# Designing a minibinder for a Burkholderia glumae sulfotransferase domain-containing protein

Target: MRDVRGALASLKQVDWAPIGIEEYFPRLWNYTNLHLFKTMQARENYLLVRYEDLVGNPRHVLSLATRFLGLAFEEQMLENAHRAPALRHDQSHLNLSRPFLSERATSWRQELTPDFQAHCESTAHEALQAFGYL

Starting binder: QDFSADFLSAAKEKNAFLNFPNGIYTYEFGDGNFDFSDERFDEFYEKMRSKGYSDEEIKKLLVKAVARFQ

Structure prediction before any mutation:
Amino acid sequence: MRDVRGALASLKQVDWAPIGIEEYFPRLWNYTNLHLFKTMQARENYLLVRYEDLVGNPRHVLSLATRFLGLAFEEQMLENAHRAPALRHDQSHLNLSRPFLSERATSWRQELTPDFQAHCESTAHEALQAFGYL
Amino acid sequence: QDFSADFLSAAKEKNAFLNFPNGIYTYEFGDGNFDFSDERFDEFYEKMRSKGYSDEEIKKLLVKAVARFQ
């Protein structure tokens, strides 16, 4: 999962996204994340990982994910996380050598118009609050 | 080594759902996990139909947006 404001900024850059999808994406993101949480919260077989936590503390997050899957943690997993093009090339939003920091998670503030930021915050408010983005 | 394949295989074995930033690792991920026929998407379907998209193409766009950008 990723903050809807950062996710929307990325969605606007892909060539397969139809014009106007940006108006509906915050509603989609809010529905899907709340639906997964509501349907899966009673299950021991569901784990949610936030993008902001993974890039800020990759060893801790990958240790949790491997334990959840019943896999042994391997140091080479940290190398793959840092070598992933999106994770390594996303330095404009996050510093990959630093812990997750709130000031580094706010680059969507420059990439989205104030109207789109407000639209995300209104339409996706419930999920943003529930998953610790507000 | 491809840890993504190991994660997917382990999730399949455990009947687990891992929501991960670069993809969702589950043995049953697809449109069956969400109800995209819900009325909250009617306006989007109508807009996309007017651009010549089929309902199946629209559903695939919604699934792809969830899988890619969730």

The site is a largely hydrophobic surface of helices beside an exposed strand. The 70-residue binder pairs its first strand with target Asn45 to Val49. Its first helix lies against target Leu62, Leu69 and Met77, while its later loops and helices cover Trp16 and the stretch from Ile21 to Leu36. All structures and binding changes here are computed predictions, not measurements.

## 1. L18A, F34N and E43Q

Binder Leu18 rests on target Leu47 and Phe68, Phe34 on target Tyr31, Thr32, His35 and Leu36, and Glu43 hydrogen-bonds to target Tyr24. The predicted effect is strongly negative. No reliable complex emerges, plausibly because both hydrophobic side chains give way to smaller ones.

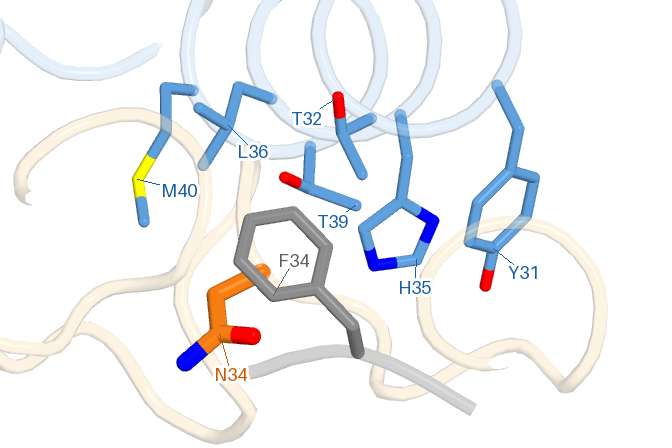
Overlay of F34N near target Tyr31, His35 and Leu36, with the old side chain gray, the new one orange and target residues blue. Throughout, dashed lines are the polar contacts of just the one model drawn; the text goes by what most predictions agree on, which may be fewer bonds.

## 2. K14R, L18K and F34P

Binder Lys14 leans on target Leu69, while Leu18 and Phe34 cover the patches around target Leu47 and Tyr31. These edits are predicted to diminish binding sharply, and the binder's placement becomes uncertain. A charge in one patch and a lost aromatic ring in the other are possible causes.

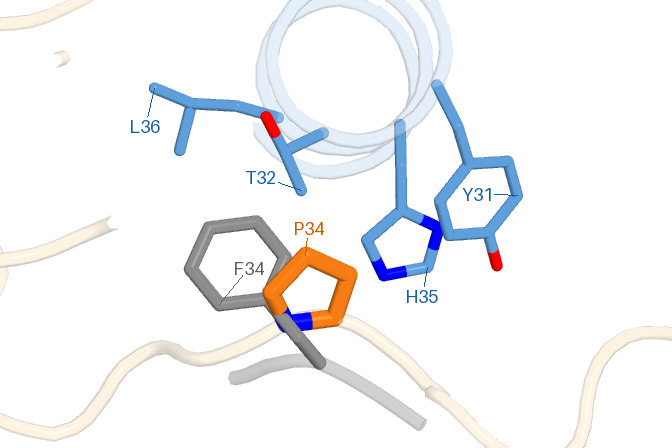
F34P beside target Tyr31, Thr32, His35 and Leu36.

## 3. N19Y, N33D and E43D

Binder Asn19 hydrogen-bonds to target Tyr46 and the Met1 backbone, Asn33 bonds through its backbone to target His35, and Glu43 meets target Tyr24. The variant is predicted to boost binding and becomes the best design so far.

Tyr19 keeps the strand pairing, contacts target Met1, Leu36, Met40 and Leu48, and hydrogen-bonds to target Asn33. Binder Asp33 makes little contact, but Asp43 forms a salt bridge with target Arg27. Either the added packing or the charge pair could explain the gain.

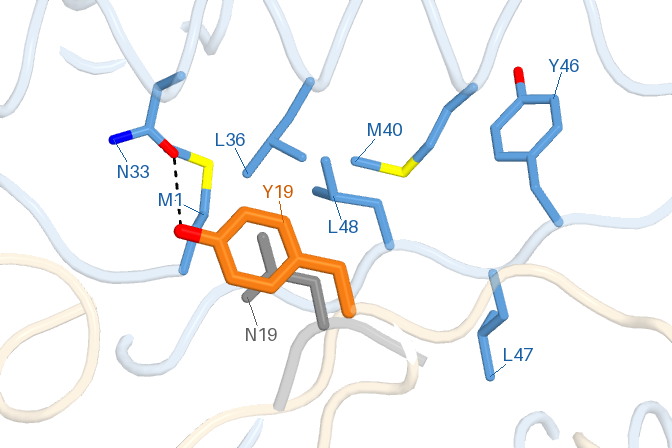
N19Y among target Met1, Asn33, Leu36 and Met40.

## 4. F17T, N22Y and K47R

Binder Phe17 nestles among target Leu36, Thr39, Met40, Arg43 and Tyr46. Asn22 grazes target Tyr51, and Lys47 pairs with target Glu23. The combination is predicted to be deleterious.

Arg47 preserves the salt bridge, and Tyr22 adds little. Thr17 hydrogen-bonds to target Arg43 but covers less hydrophobic surface, which may account for the decline.

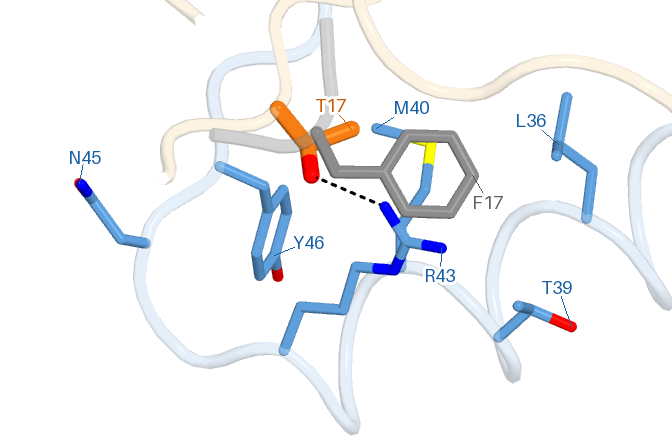
F17T near target Met40, Arg43 and Tyr46.

## 5. S4Y and A16L

Binder Ser4 only brushes target Arg88, and Ala16 sits against target Asn45 and Phe68. Predicted binding falls steeply, with no dependable pose. Leucine may crowd the entry to the paired strand, though Tyr4 could also contribute.

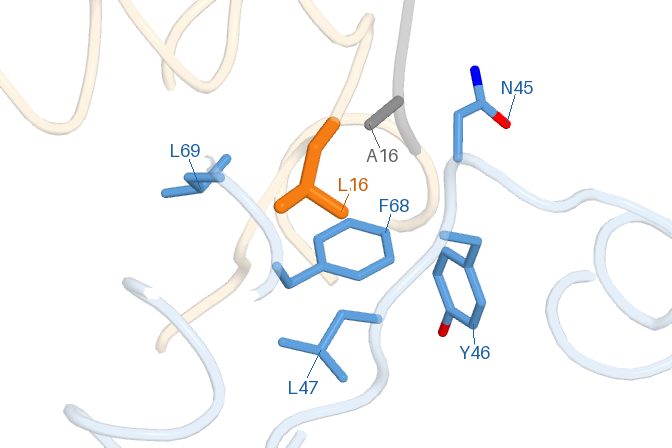
A16L beside target Asn45 and Phe68.

## 6. F17K and D43T

Binder Phe17 lies by target Met40 and Arg43, and Asp43 pairs with target Arg27. The pair of edits is predicted to be highly deleterious.

The strand stays paired, but Lys17 brings a positive charge close to target Arg43, and Thr43 has no stable contact. Repulsion and the missing salt bridge probably both matter.

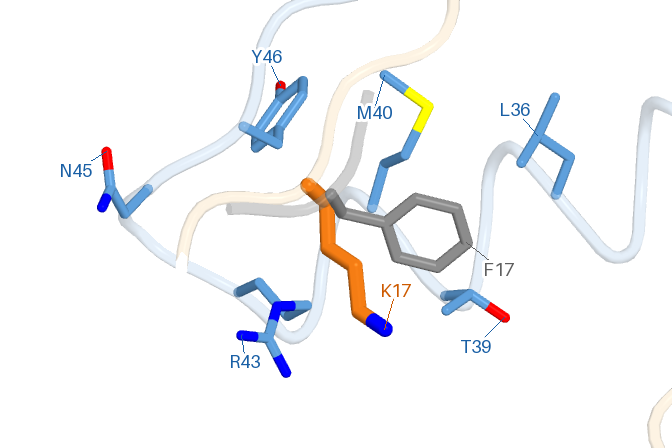
F17K near target Met40, Arg43 and Tyr46.

## 7. F3K, K14Y and D43E

Binder Phe3 contacts target Leu62, Met77 and Asn80, Lys14 touches target Leu69 and Asn45, and Asp43 engages target Arg27. The predicted effect is severely negative, leaving no credible complex. Since the starting design accommodates Glu43, suspicion falls more on the other edits, especially lysine in a hydrophobic patch.

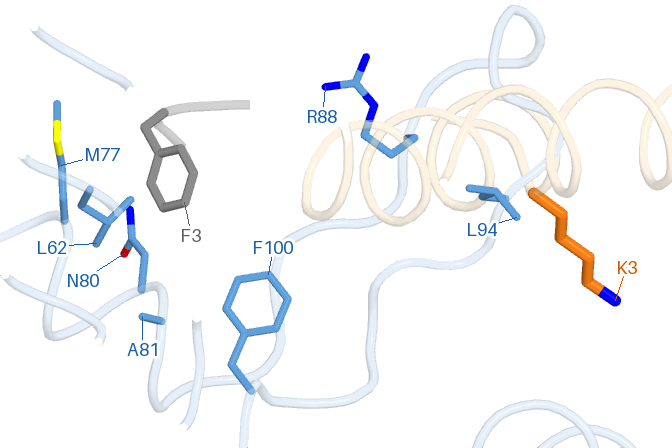
Overlay of F3K near target Leu62, Met77 and Asn80.

## 8. F17I, Y19N and V66A

Binder Phe17 and Tyr19 both reach target Leu36 and Met40, while Val66 touches target Leu28 and Thr32. This variant is predicted to be beneficial and is carried forward.

Ile17 keeps target Met40, Arg43 and Tyr46 covered, the restored Asn19 again hydrogen-bonds to target Tyr46, and Ala66 retains target Leu28. Isoleucine's preference for strands may help, though the contacts offer no clear explanation. Tyr19 appears dispensable in this setting.

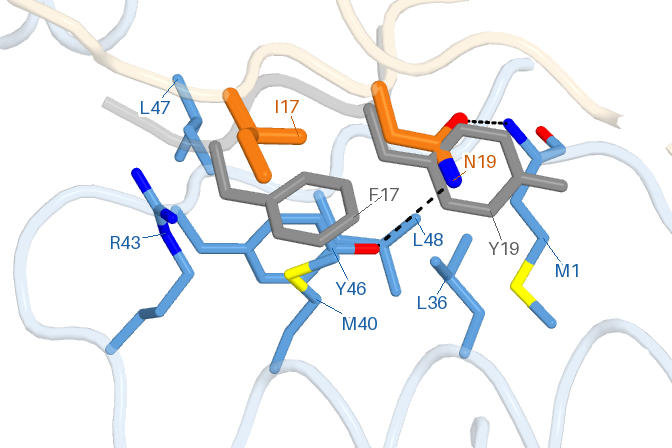
Y19N and F17I near target Met40, Tyr46 and Leu48.

## 9. F34Y and D43M

Binder Phe34 spans target Tyr31 to Leu36, and Asp43 contacts target Tyr24 and Arg27. The edits are predicted to diminish binding. Tyr34 no longer reaches target Leu36, and Met43 keeps target Tyr24 but cannot form the salt bridge. Either loss could be responsible.

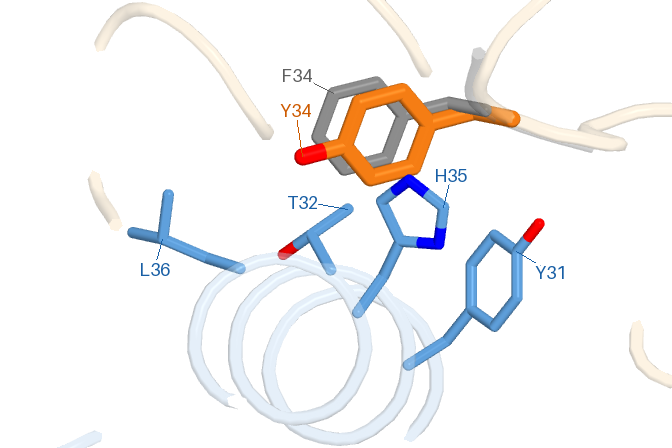
F34Y beside target Tyr31, His35 and Leu36.

## 10. K64E and Q70N

Binder Lys64 lies on target Trp16, and Gln70 makes a backbone hydrogen bond with target Arg2. The predicted effect is positive, giving a new best design so far.

Glu64 still lies on the tryptophan, while Asn70 hydrogen-bonds to target Asn33. Elsewhere, binder Leu18 and Pro21 pick up target Phe68 and Phe100, respectively. The binder may be better seated, but neither edit can be credited alone.

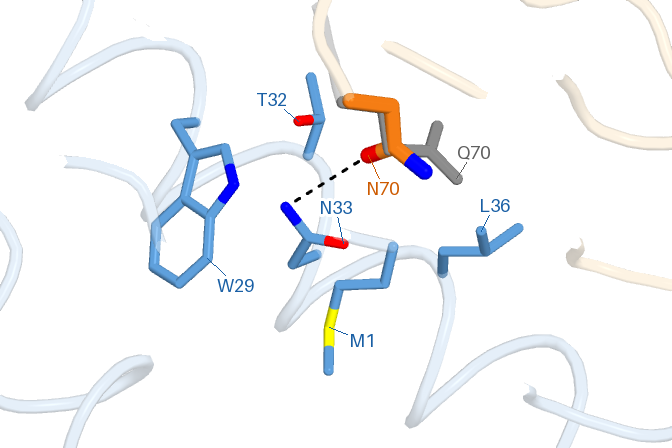
Q70N near target Trp29, Thr32 and Asn33.

## 11. A11V, A65E and A67L

Binder Ala11 grazes target Leu69, Ala65 target Trp16, Phe25 and Leu28, and Ala67 target His93. A large loss of binding is predicted, and no trustworthy pose remains. Light contact need not mean spare room, and Glu65 would put a charge against nonpolar surface.

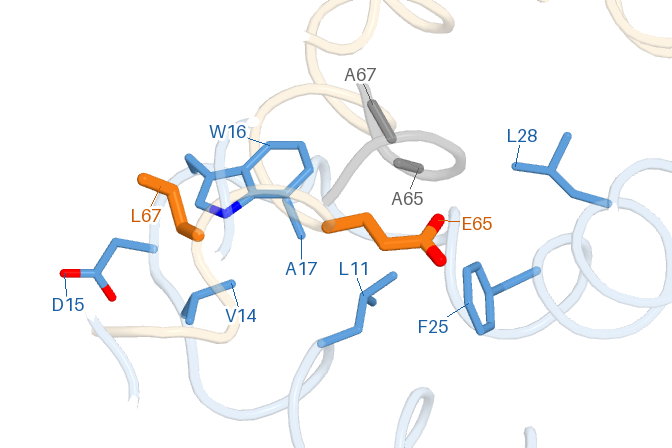
Overlay of A65E and A67L near target Trp16, Phe25 and Leu28.

## 12. Q1R, L18W and F20I

Binder Gln1 hydrogen-bonds to target Gln76 and Asn80, Leu18 contacts target Leu47 and Phe68, and Phe20 covers target Val49, Leu54 and Phe100. The variant is predicted to be strongly deleterious.

Arg1 pairs with target Glu74, Trp18 trades target Phe68 for Leu69, and Ile20 retains only target Val49. Poorer packing along the strand likely outweighs the new salt bridge.

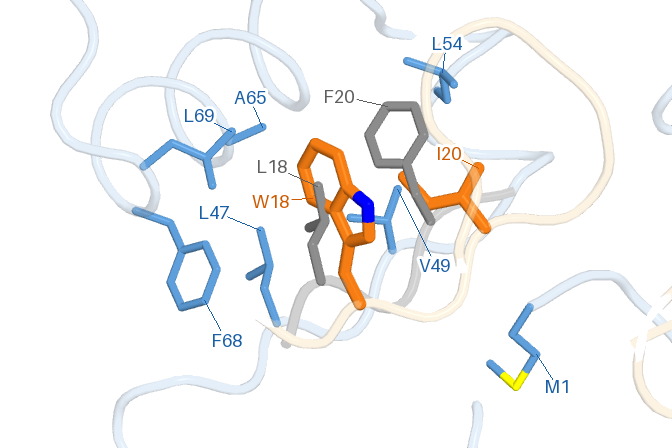
F20I and L18W near target Leu47, Val49, Leu54 and Phe68.

## 13. D2L and F44A

Binder Asp2 skims target Asn80, while Phe44 rests on target Ile21 and Tyr24. Together the edits are predicted to diminish binding greatly.

The pose shifts: Leu2 reaches target Leu54 and Leu62, binder Phe3 leaves target Met77, and Ala44 loses target Ile21. A competing hydrophobic contact, a weakened anchor or both may move the binder.

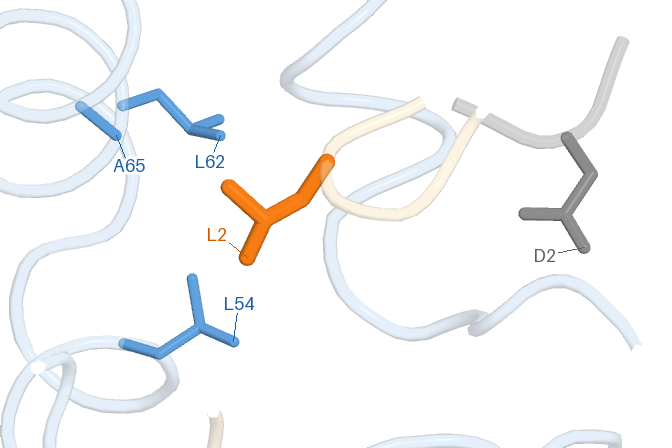
Overlay of D2L near target Leu54, Leu62 and Ala65.

## 14. K14Q, E28L and R68K

Binder Lys14 contacts target Leu69, Glu28 has no steady partner, and Arg68 lies on target Trp16. The predicted effect is markedly negative.

Gln14 adds a hydrogen bond to the target Leu69 backbone, Leu28 scarcely reaches target Leu36, and Lys68 largely lets go of the tryptophan. Binder Leu18 also loses target Phe68. These modest changes hardly explain so large a drop.

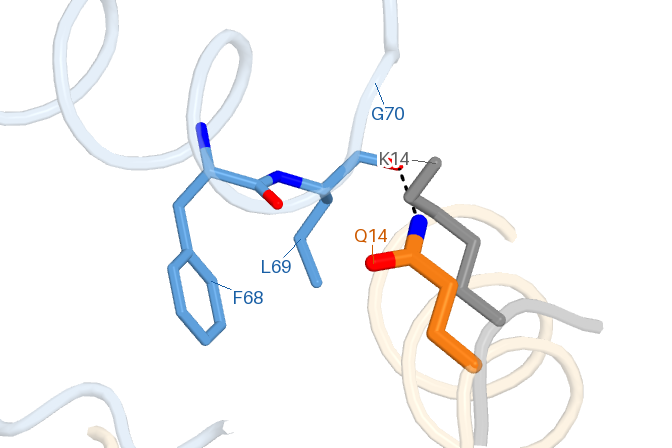
K14Q beside target Phe68, Leu69 and Gly70.

## 15. D6K, F44W and N70Y

Binder Asp6 brushes target Leu71, Phe44 contacts target Ile21 and Tyr24, and Asn70 bonds to target Asn33. Binding is predicted to suffer badly.

The binder repositions, with Lys6 pairing with target Glu74 and Tyr70 reaching target Ser10, Leu11, Pro85 and Leu87. Trp44 holds no lasting contact, suggesting that the new interactions displace better ones.

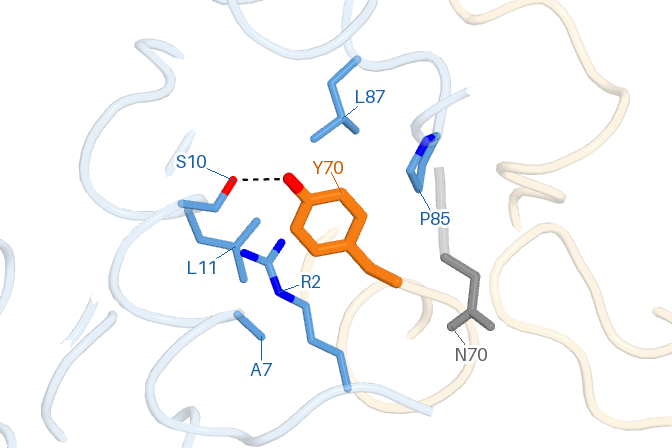
Overlay of N70Y near target Ser10, Leu11, Pro85 and Leu87.

## 16. Q1W, P21Y and R68E

Binder Gln1 bonds to target Gln76 and Asn80, Pro21 fits among target Val49, Tyr51, Leu54 and Phe100, and Arg68 meets target Trp16. The set is predicted to be severely deleterious, with no convincing placement. Tyrosine may not fit proline's niche, although any of the edits could contribute.

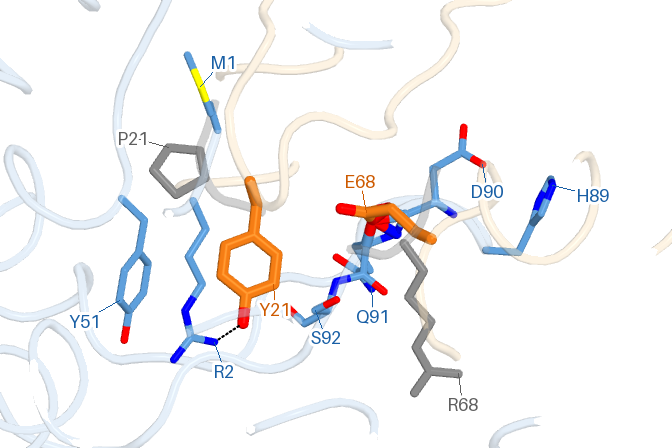
P21Y and R68E with nearby target residues including Met1, Arg2 and Tyr51.

## What this target wants from a binder

Variant 10 is the best overall. It carries F17I, N33D, E43D, K64E, V66A and Q70N, with a confidently modelled interface and much better predicted binding than the start.

Final binder: QDFSADFLSAAKEKNAILNFPNGIYTYEFGDGDFDFSDERFDDFYEKMRSKGYSDEEIKKLLVEAAARFN

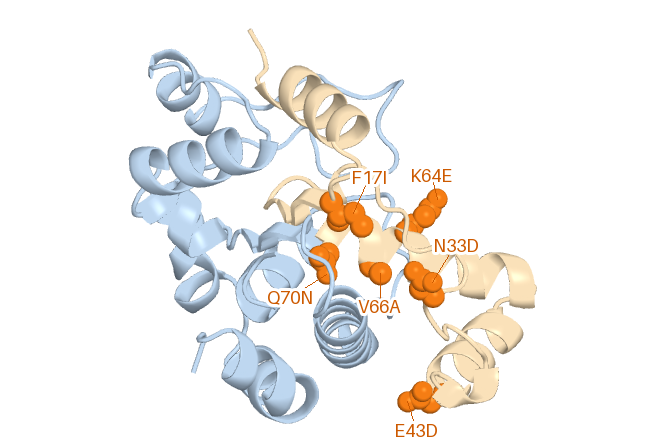
The final complex, with the target pale blue, the binder pale orange and side chains that differ from the start as orange spheres.

Because edits always come in groups, single-position preferences are inferences. The predictions favor a binder strand paired with target Asn45 to Val49, carrying hydrophobic Ile17, Leu18 and Phe20, flanked by compact Ala16 and Pro21. Position 19 accepts asparagine or tyrosine.

Around that strand, the favored designs keep phenylalanines at binder positions 3 and 7 for target Met77 and Leu69, at 34, 36 and 41 for the surface around target Leu28 and Tyr31, at 44 for target Ile21 and Tyr24, and at 69 for target Trp16 and Phe25. They also pair binder Asp43 with target Arg27, lay Arg68 on target Trp16 and bond Asn70 to target Asn33.

The predictions disfavor charges at binder positions 3, 17, 18 and 65, smaller side chains at 20, 34 and 44, and added bulk at 16, 18, 21 and 44. New peripheral contacts do not appear to repay disturbing the central packing.